Nanobody substitutions against the strand face of an immunoglobulin V-set domain

A site built mainly from β-strands poses a mixed chemical problem: a binder has to cover nonpolar side chains while satisfying the polar groups among them. The target here was an immunoglobulin V-set domain-containing protein from Catarrhini, whose site combined aliphatic and aromatic residues with threonines and acidic groups. The binder was a nanobody (VHH). All structures and binding outcomes were predicted by computer, and none came from an experiment.

Target sequence: MGPLSASLLIFWNSPTTAQVTIEAQPTKVSEGKDVLLLVHNLPKNIAGYIWYKGQIMDLQHYITAYTTDTEMILFGPAYSGRETVYSNASLLIQSVTKNDTGSYTIQIIKRGHRTEGVTGHYTLY

Starting nanobody: QLQLVESGGGLVQAGGSMRLSCAASRNISNLAVGWHRQAPGKQRELVAKIQRERTYYADSVKGRFTISRDNTKNTVYLQMNSLKVEDTAVYYCAAVTARDFESYWGQGTQVTVSS

Predicted complex (target, then binder):
Amino acid sequence: MGPLSASLLIFWNSPTTAQVTIEAQPTKVSEGKDVLLLVHNLPKNIAGYIWYKGQIMDLQHYITAYTTDTEMILFGPAYSGRETVYSNASLLIQSVTKNDTGSYTIQIIKRGHRTEGVTGHYTLY
Amino acid sequence: QLQLVESGGGLVQAGGSMRLSCAASRNISNLAVGWHRQAPGKQRELVAKIQRERTYYADSVKGRFTISRDNTKNTVYLQMNSLKVEDTAVYYCAAVTARDFESYWGQGTQVTVSS
Repeated sequence: MGPLSASLLIFWNSPTTAQVTIEAQPTKVSEGKDVLLLVHNLPKNIAGYIWYKGQIMDLQHYITAYTTDTEMILFGPAYSGRETVYSNASLLIQSVTKNDTGSYTIQIIKRGHRTEGVTGHYTLY
Repeated sequence: QLQLVESGGGLVQAGGSMRLSCAASRNISNLAVGWHRQAPGKQRELVAKIQRERTYYADSVKGRFTISRDNTKNTVYLQMNSLKVEDTAVYYCAAVTARDFESYWGQGTQVTVSS
């Protein structure tokens, strides 16, 4: 993506909900062990959650998602088989490897909001 | 828009088998498709789902129910074996897009298991 003009940035900066935060349990994880990424300050009226590997929220980085109306878990191209998303938005990563390190992003989709959302970021070391 | 039509429900004795069908109005090969059920006075619950080659089953039906998909017919099936009275419910087919989280629901088909 090339440089963005100030005009383009204006279209992206209208959040309508509180920010979410992500807490890892355990705070430090050893290779081969599990880590749970807990999400705090979830807004109301959620349609679903999408977890991404990295900071870019596109389909190539999409790991897994949870839909509230259907209670279904969806799998994306970045799904490794070791991730589980829960109804409370948390993400379990089992048997972590070095490939699991780096940034994780959650995108929360509210009902009736086509362009609005809430995000959170976490970096697993 | 996606339309989903369930069929195959009806009355069956406990221990029997039944197959539900969910016919879709367009290609569903890239969607997550699931079967939900709702008994009178109960909350609707996810029973089974399929996305590509991955399947999920609720613990209450695992080993007895099988979900499958025929992409050439745009149809998802729920094979229900060893039916129990507690399986009595309206069964709904649902599909979800991964992009927008738009959900599409069928009208439901009644399954009644008699003892």

Each step made one substitution in the best design so far and was compared with it. Numbering is sequential along each chain and follows no antibody scheme.

1. G34L, in CDR1, was inferior by the score. Gly34 had only grazed target Met72, and with leucine the nanobody could not be placed reliably. There may have been too little room for a branched side chain, and glycine stayed.

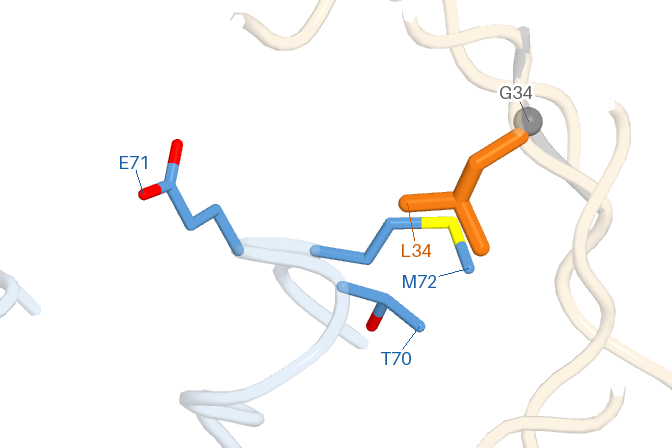
G34L laid onto the earlier pose near target Thr70, Glu71 and Met72, with the old residue gray, the new one orange and the target's residues blue. Each close-up shows one of several predicted models, with close polar atoms joined by dashes; the text counts only contacts that most of the models share.

2. A98V, in CDR3, was expected to help and was carried forward. Ala98 had rested against target Tyr62 alone, whereas valine also reached target Ile50 and Leu74. Binder Phe101 gained contacts with target Ala47 and Ile109 as well. The two extra methyl groups probably filled out a nonpolar patch and seated the loop more closely.

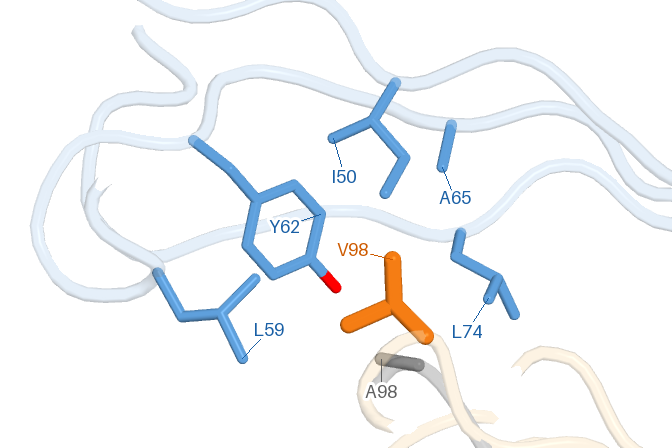
A98V with target Ile50, Leu59, Tyr62, Ala65 and Leu74.

3. V96L, also in CDR3, was far inferior by the score and was dropped. Val96 had nestled among target Thr67, Met72 and Leu74, but the variant gave no dependable model of the complex. Both residues are nonpolar, so leucine's greater length and different branching were the likely trouble.

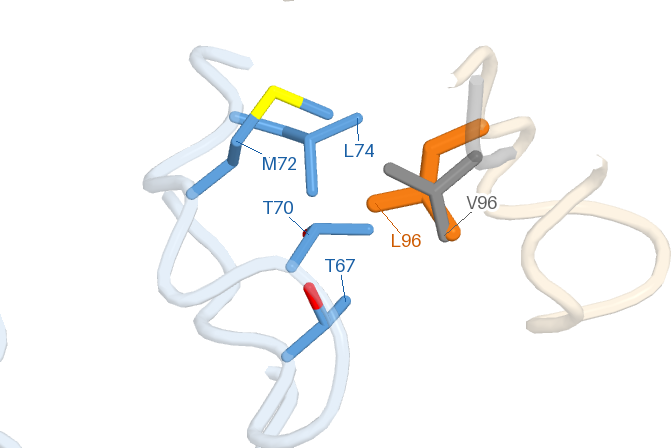
V96L with target Thr67, Thr70, Met72 and Leu74.

4. F101D was expected to hurt greatly, so phenylalanine remained. This CDR3 ring had covered target Ala47, Gly48, Ile50, Thr67 and Ile109. With aspartate, no convincing bound arrangement emerged. A short carboxylate would cover less of this largely nonpolar surface and be costly to strip of water.

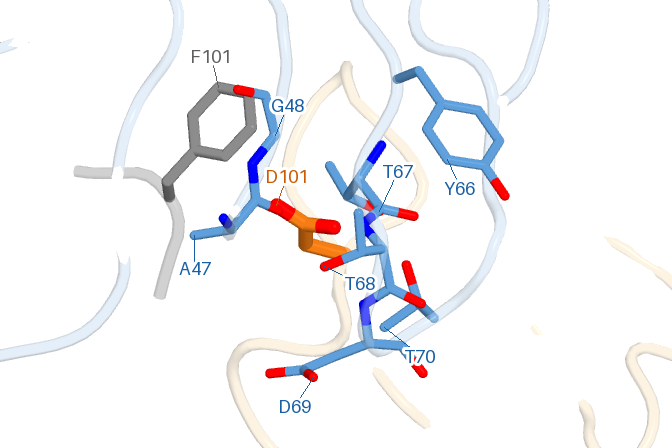
F101D laid onto the earlier pose, with target residues including Ala47, Gly48, Thr67 and Asp69.

5. R52G, in CDR2, was superior by the score and joined A98V in the best design so far. Neither arginine nor glycine touched the target consistently, so the contacts did not explain the gain. A change in the loop's preferred shape was one possibility.

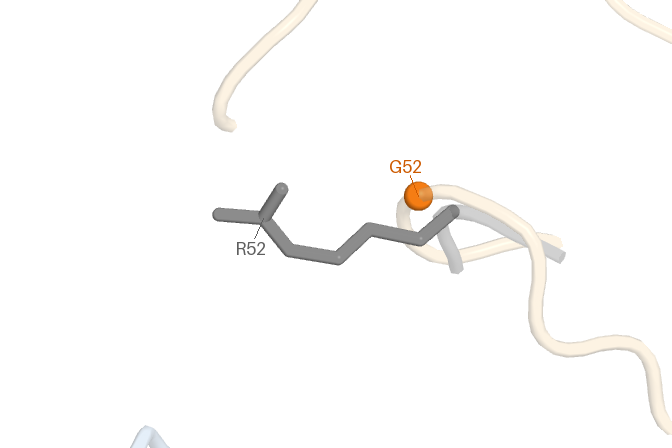
R52G, with no target residue near enough to be drawn.

6. V98G was expected to hurt, and valine was retained. In the best design so far, Val98 lay against target Leu59, Tyr62 and Leu74, while glycine merely brushed target Ile50. Binder Val96 exchanged target Leu74 for Thr70, and binder Phe101 lost target Ile109. Removing the side chain seemed to disturb packing along CDR3.

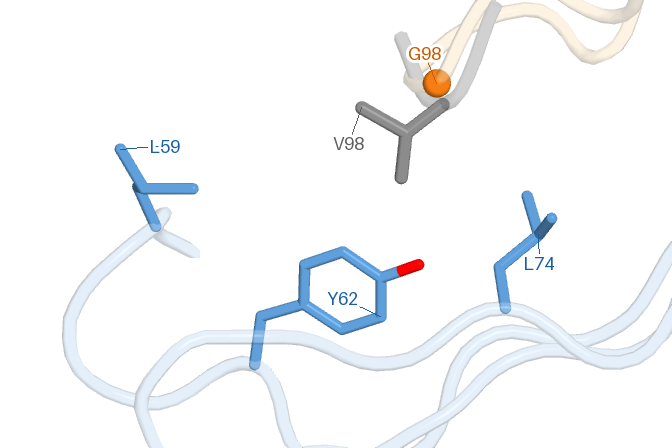
V98G with target Leu59, Tyr62 and Leu74.

7. Q51Y, in CDR2, gave a design far inferior by the score, which was set aside. Gln51 had touched target Leu74 and Phe75 and hydrogen-bonded to the latter's backbone. The tyrosine variant could not be positioned with confidence, perhaps because a rigid ring could not reproduce the amide's bonding geometry.

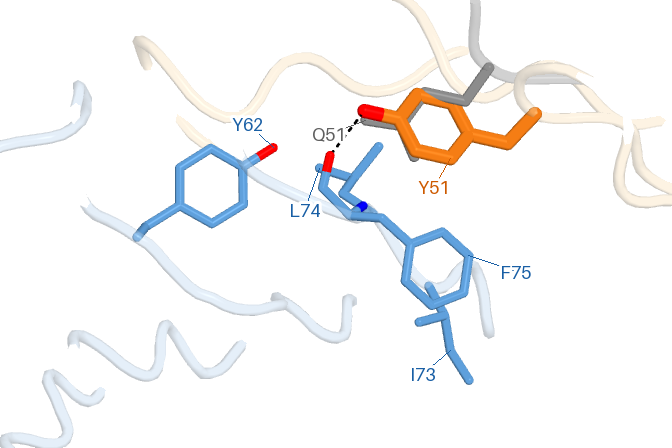
Q51Y with target Tyr62, Ile73, Leu74 and Phe75.

8. F101E was expected to hurt severely and was not kept. Phe101 had spanned target Ala47, Gly48, Tyr49, Ile50, Ala65, Thr67 and Ile109, and glutamate left the binding mode unresolved. It reaches one carbon farther than aspartate yet also fared badly, suggesting that the lost ring, the added charge or both were responsible.

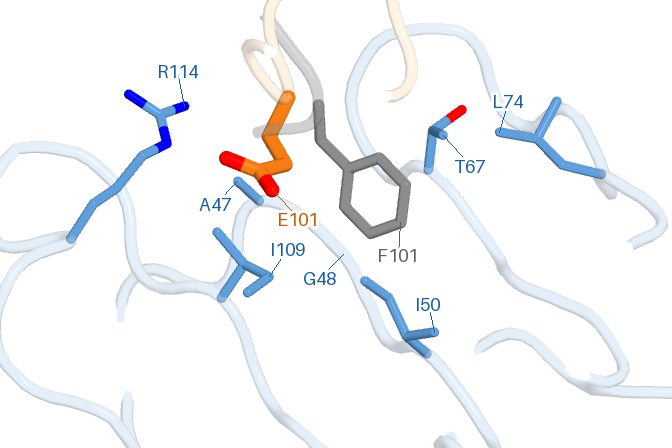
F101E laid onto the earlier pose, with target residues including Ala47, Gly48, Ile50, Thr67 and Ile109.

9. S103R, near the end of CDR3, was far inferior by the score, and serine stayed. Ser103 had formed a hydrogen bond with target Asp69. Arginine can pair with aspartate in principle, yet this variant yielded no trustworthy complex. Its long side chain may not have fitted a spacing suited to a small hydroxyl group.

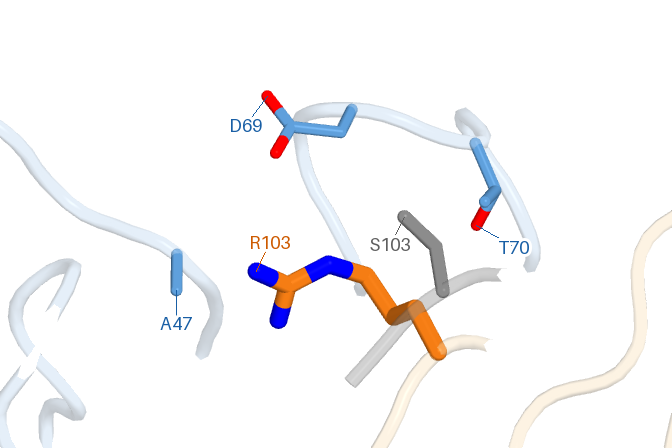
S103R with target Ala47, Asp69 and Thr70.

10. Q51L was expected to hurt badly and was discarded. Gln51 had met target Leu74 and Phe75, but the leucine variant had no reliable placement. Leucine is close to glutamine in size and its side chain cannot form hydrogen bonds, which pointed to the bond with the backbone of target Phe75 as the important loss.

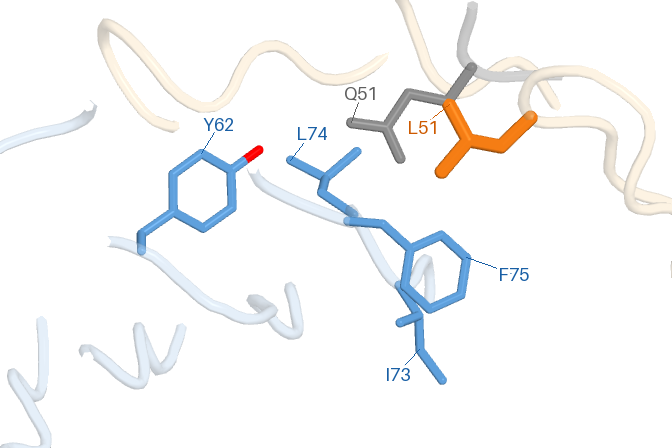
Q51L with target Tyr62, Ile73, Leu74 and Phe75.

11. V96L, now made in the design carrying R52G, was again far inferior by the score. Valine's fit against target Thr67, Met72 and Leu74 gave way to an uncertain model. The CDR2 substitution had apparently done nothing to accommodate leucine, and Val96 remained.

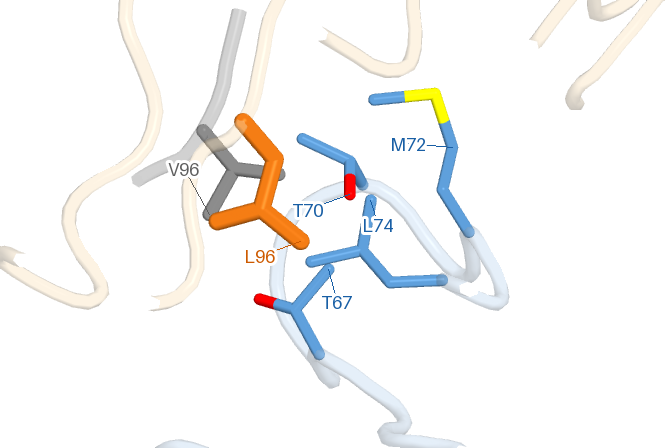
V96L in the Gly52 background, with target Thr67, Thr70, Met72 and Leu74.

12. R54F, in CDR2, was superior by the score and was kept alongside R52G/A98V. Arginine and phenylalanine both leaned on target Phe75 and Tyr79. With the partners unchanged, the benefit plausibly came from a better chemical match, since a phenyl ring can sit against two aromatic residues without partly burying a charge.

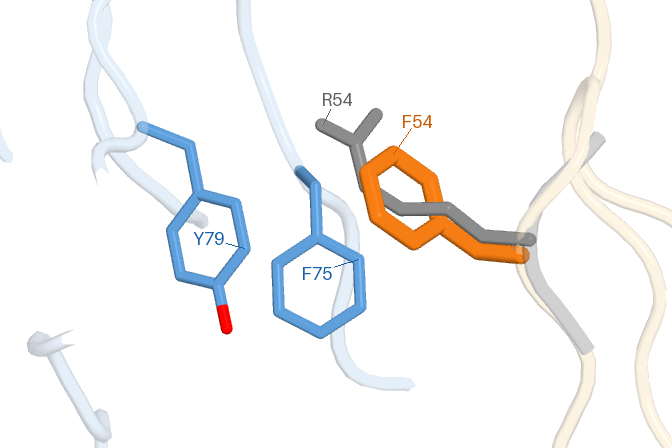
R54F with target Phe75 and Tyr79.

13. D100T, in CDR3, was expected to hurt and went no further. Asp100 had made only glancing contact with target Ile109 and His113, and threonine had no lasting partner. Elsewhere, binder Val98 lost target Leu59 and Tyr62, and binder Phe101 traded target Ala47 for Leu74. Binder Val96 picked up target Thr70, while binder Trp105 gained a hydrogen bond to target Asp69. The loop appeared to shift, with the losses outweighing the gains.

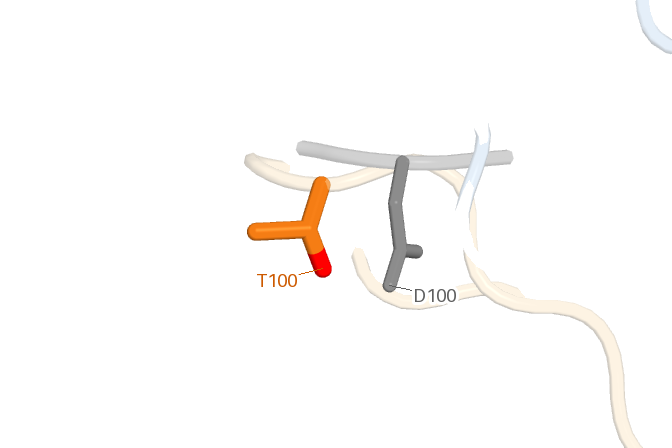
D100T with the earlier binder laid onto the new pose and no target residue near enough to be drawn.

14. V98A, a return to the starting residue, was inferior by the score, so valine stayed. Val98 had reached target Ile50, Leu59 and Tyr62, of which alanine kept only Tyr62. Together with steps 2 and 6, this suggested that the patch rewarded more nonpolar bulk than alanine or glycine supplied.

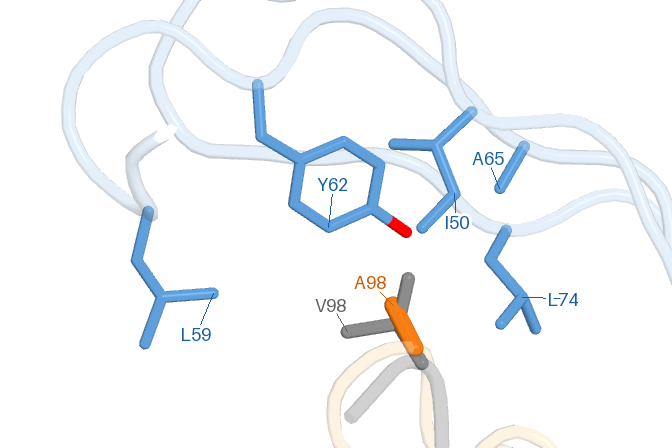
V98A with target Ile50, Leu59, Tyr62, Ala65 and Leu74.

15. Q51A was expected to hurt greatly and was rejected. Glutamine had contacted target Leu74 and bonded to the backbone of target Phe75, whereas alanine left the nanobody's position in doubt. Since a small residue also fared poorly, crowding alone seemed unlikely to explain this position's sensitivity.

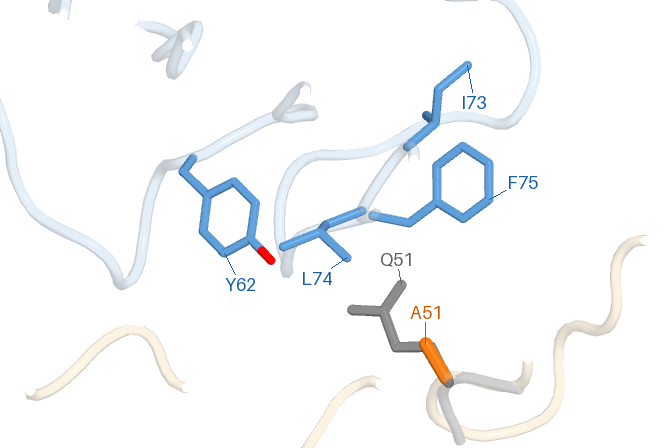
Q51A laid onto the earlier pose, with target Tyr62, Ile73, Leu74 and Phe75.

16. With Q51I, the design was far inferior by the score, and glutamine was retained. No credible complex replaced the one in which Gln51 engaged target Leu74 and Phe75. Isoleucine offered nonpolar surface but, like the other three replacements, lacked the amide that presumably made the backbone hydrogen bond.

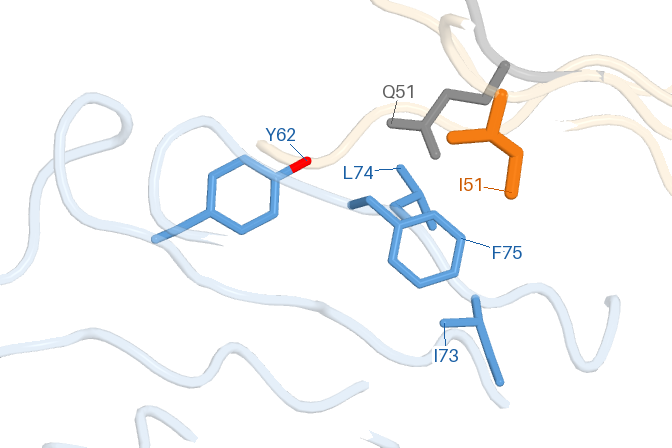
Q51I with target Tyr62, Ile73, Leu74 and Phe75.

17. L31Y, in CDR1, was expected to help and was adopted. Neither residue held a persistent contact with the target, although the hydrogen bond between binder Ser103 and target Asp69, seen in an earlier design, reappeared. The effect may have been indirect, and the contacts did not show how it arose.

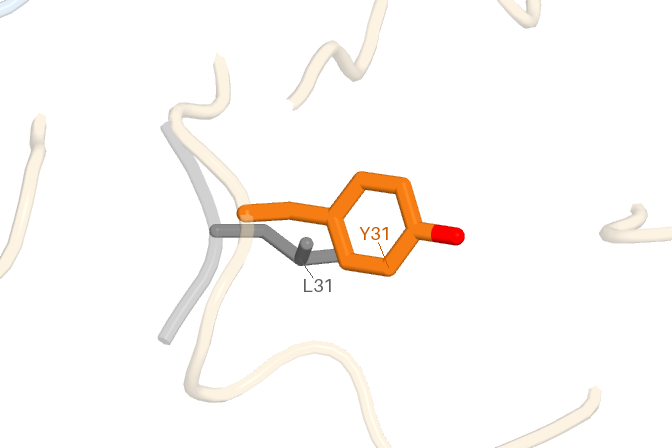
L31Y, with no target residue near enough to be drawn.

The best design overall carried L31Y/R52G/R54F/A98V. It was far superior to the start by the score, and its interface was predicted with confidence.

Final nanobody: QLQLVESGGGLVQAGGSMRLSCAASRNISNYAVGWHRQAPGKQRELVAKIQGEFTYYADSVKGRFTISRDNTKNTVYLQMNSLKVEDTAVYYCAAVTVRDFESYWGQGTQVTVSS

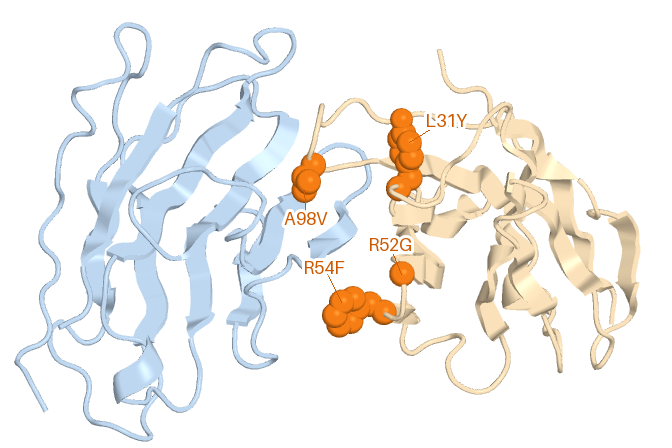
The final complex, with the target pale blue, the binder pale orange and the L31Y/R52G/R54F/A98V substitutions as orange spheres.

Against this target, the predictions favored a closely fitted nonpolar CDR3. Binder Val96 sat against target Thr67, Met72 and Leu74, binder Val98 against target Ile50, Leu59 and Tyr62, and binder Phe101 over the patch around target Gly48. They also favored an aromatic ring at binder position 54 beside target Phe75 and Tyr79. The preferred polar residues were binder Gln51, bonded to the backbone of target Phe75, and the small binder Ser103, bonded to target Asp69. Binder Tyr31 and Gly52 were favored without steady target contact.

Binder His36 and Lys49 added hydrogen bonds to the target backbone at Thr70 and Ile73, and binder Ala32, Leu46 and Trp105 added packing, but none of these was varied. Within the binder, the predictions argued against acidic residues at 101, replacing glutamine at 51, shrinking valine at 98, and introducing leucine at 34 or 96, threonine at 100 or arginine at 103.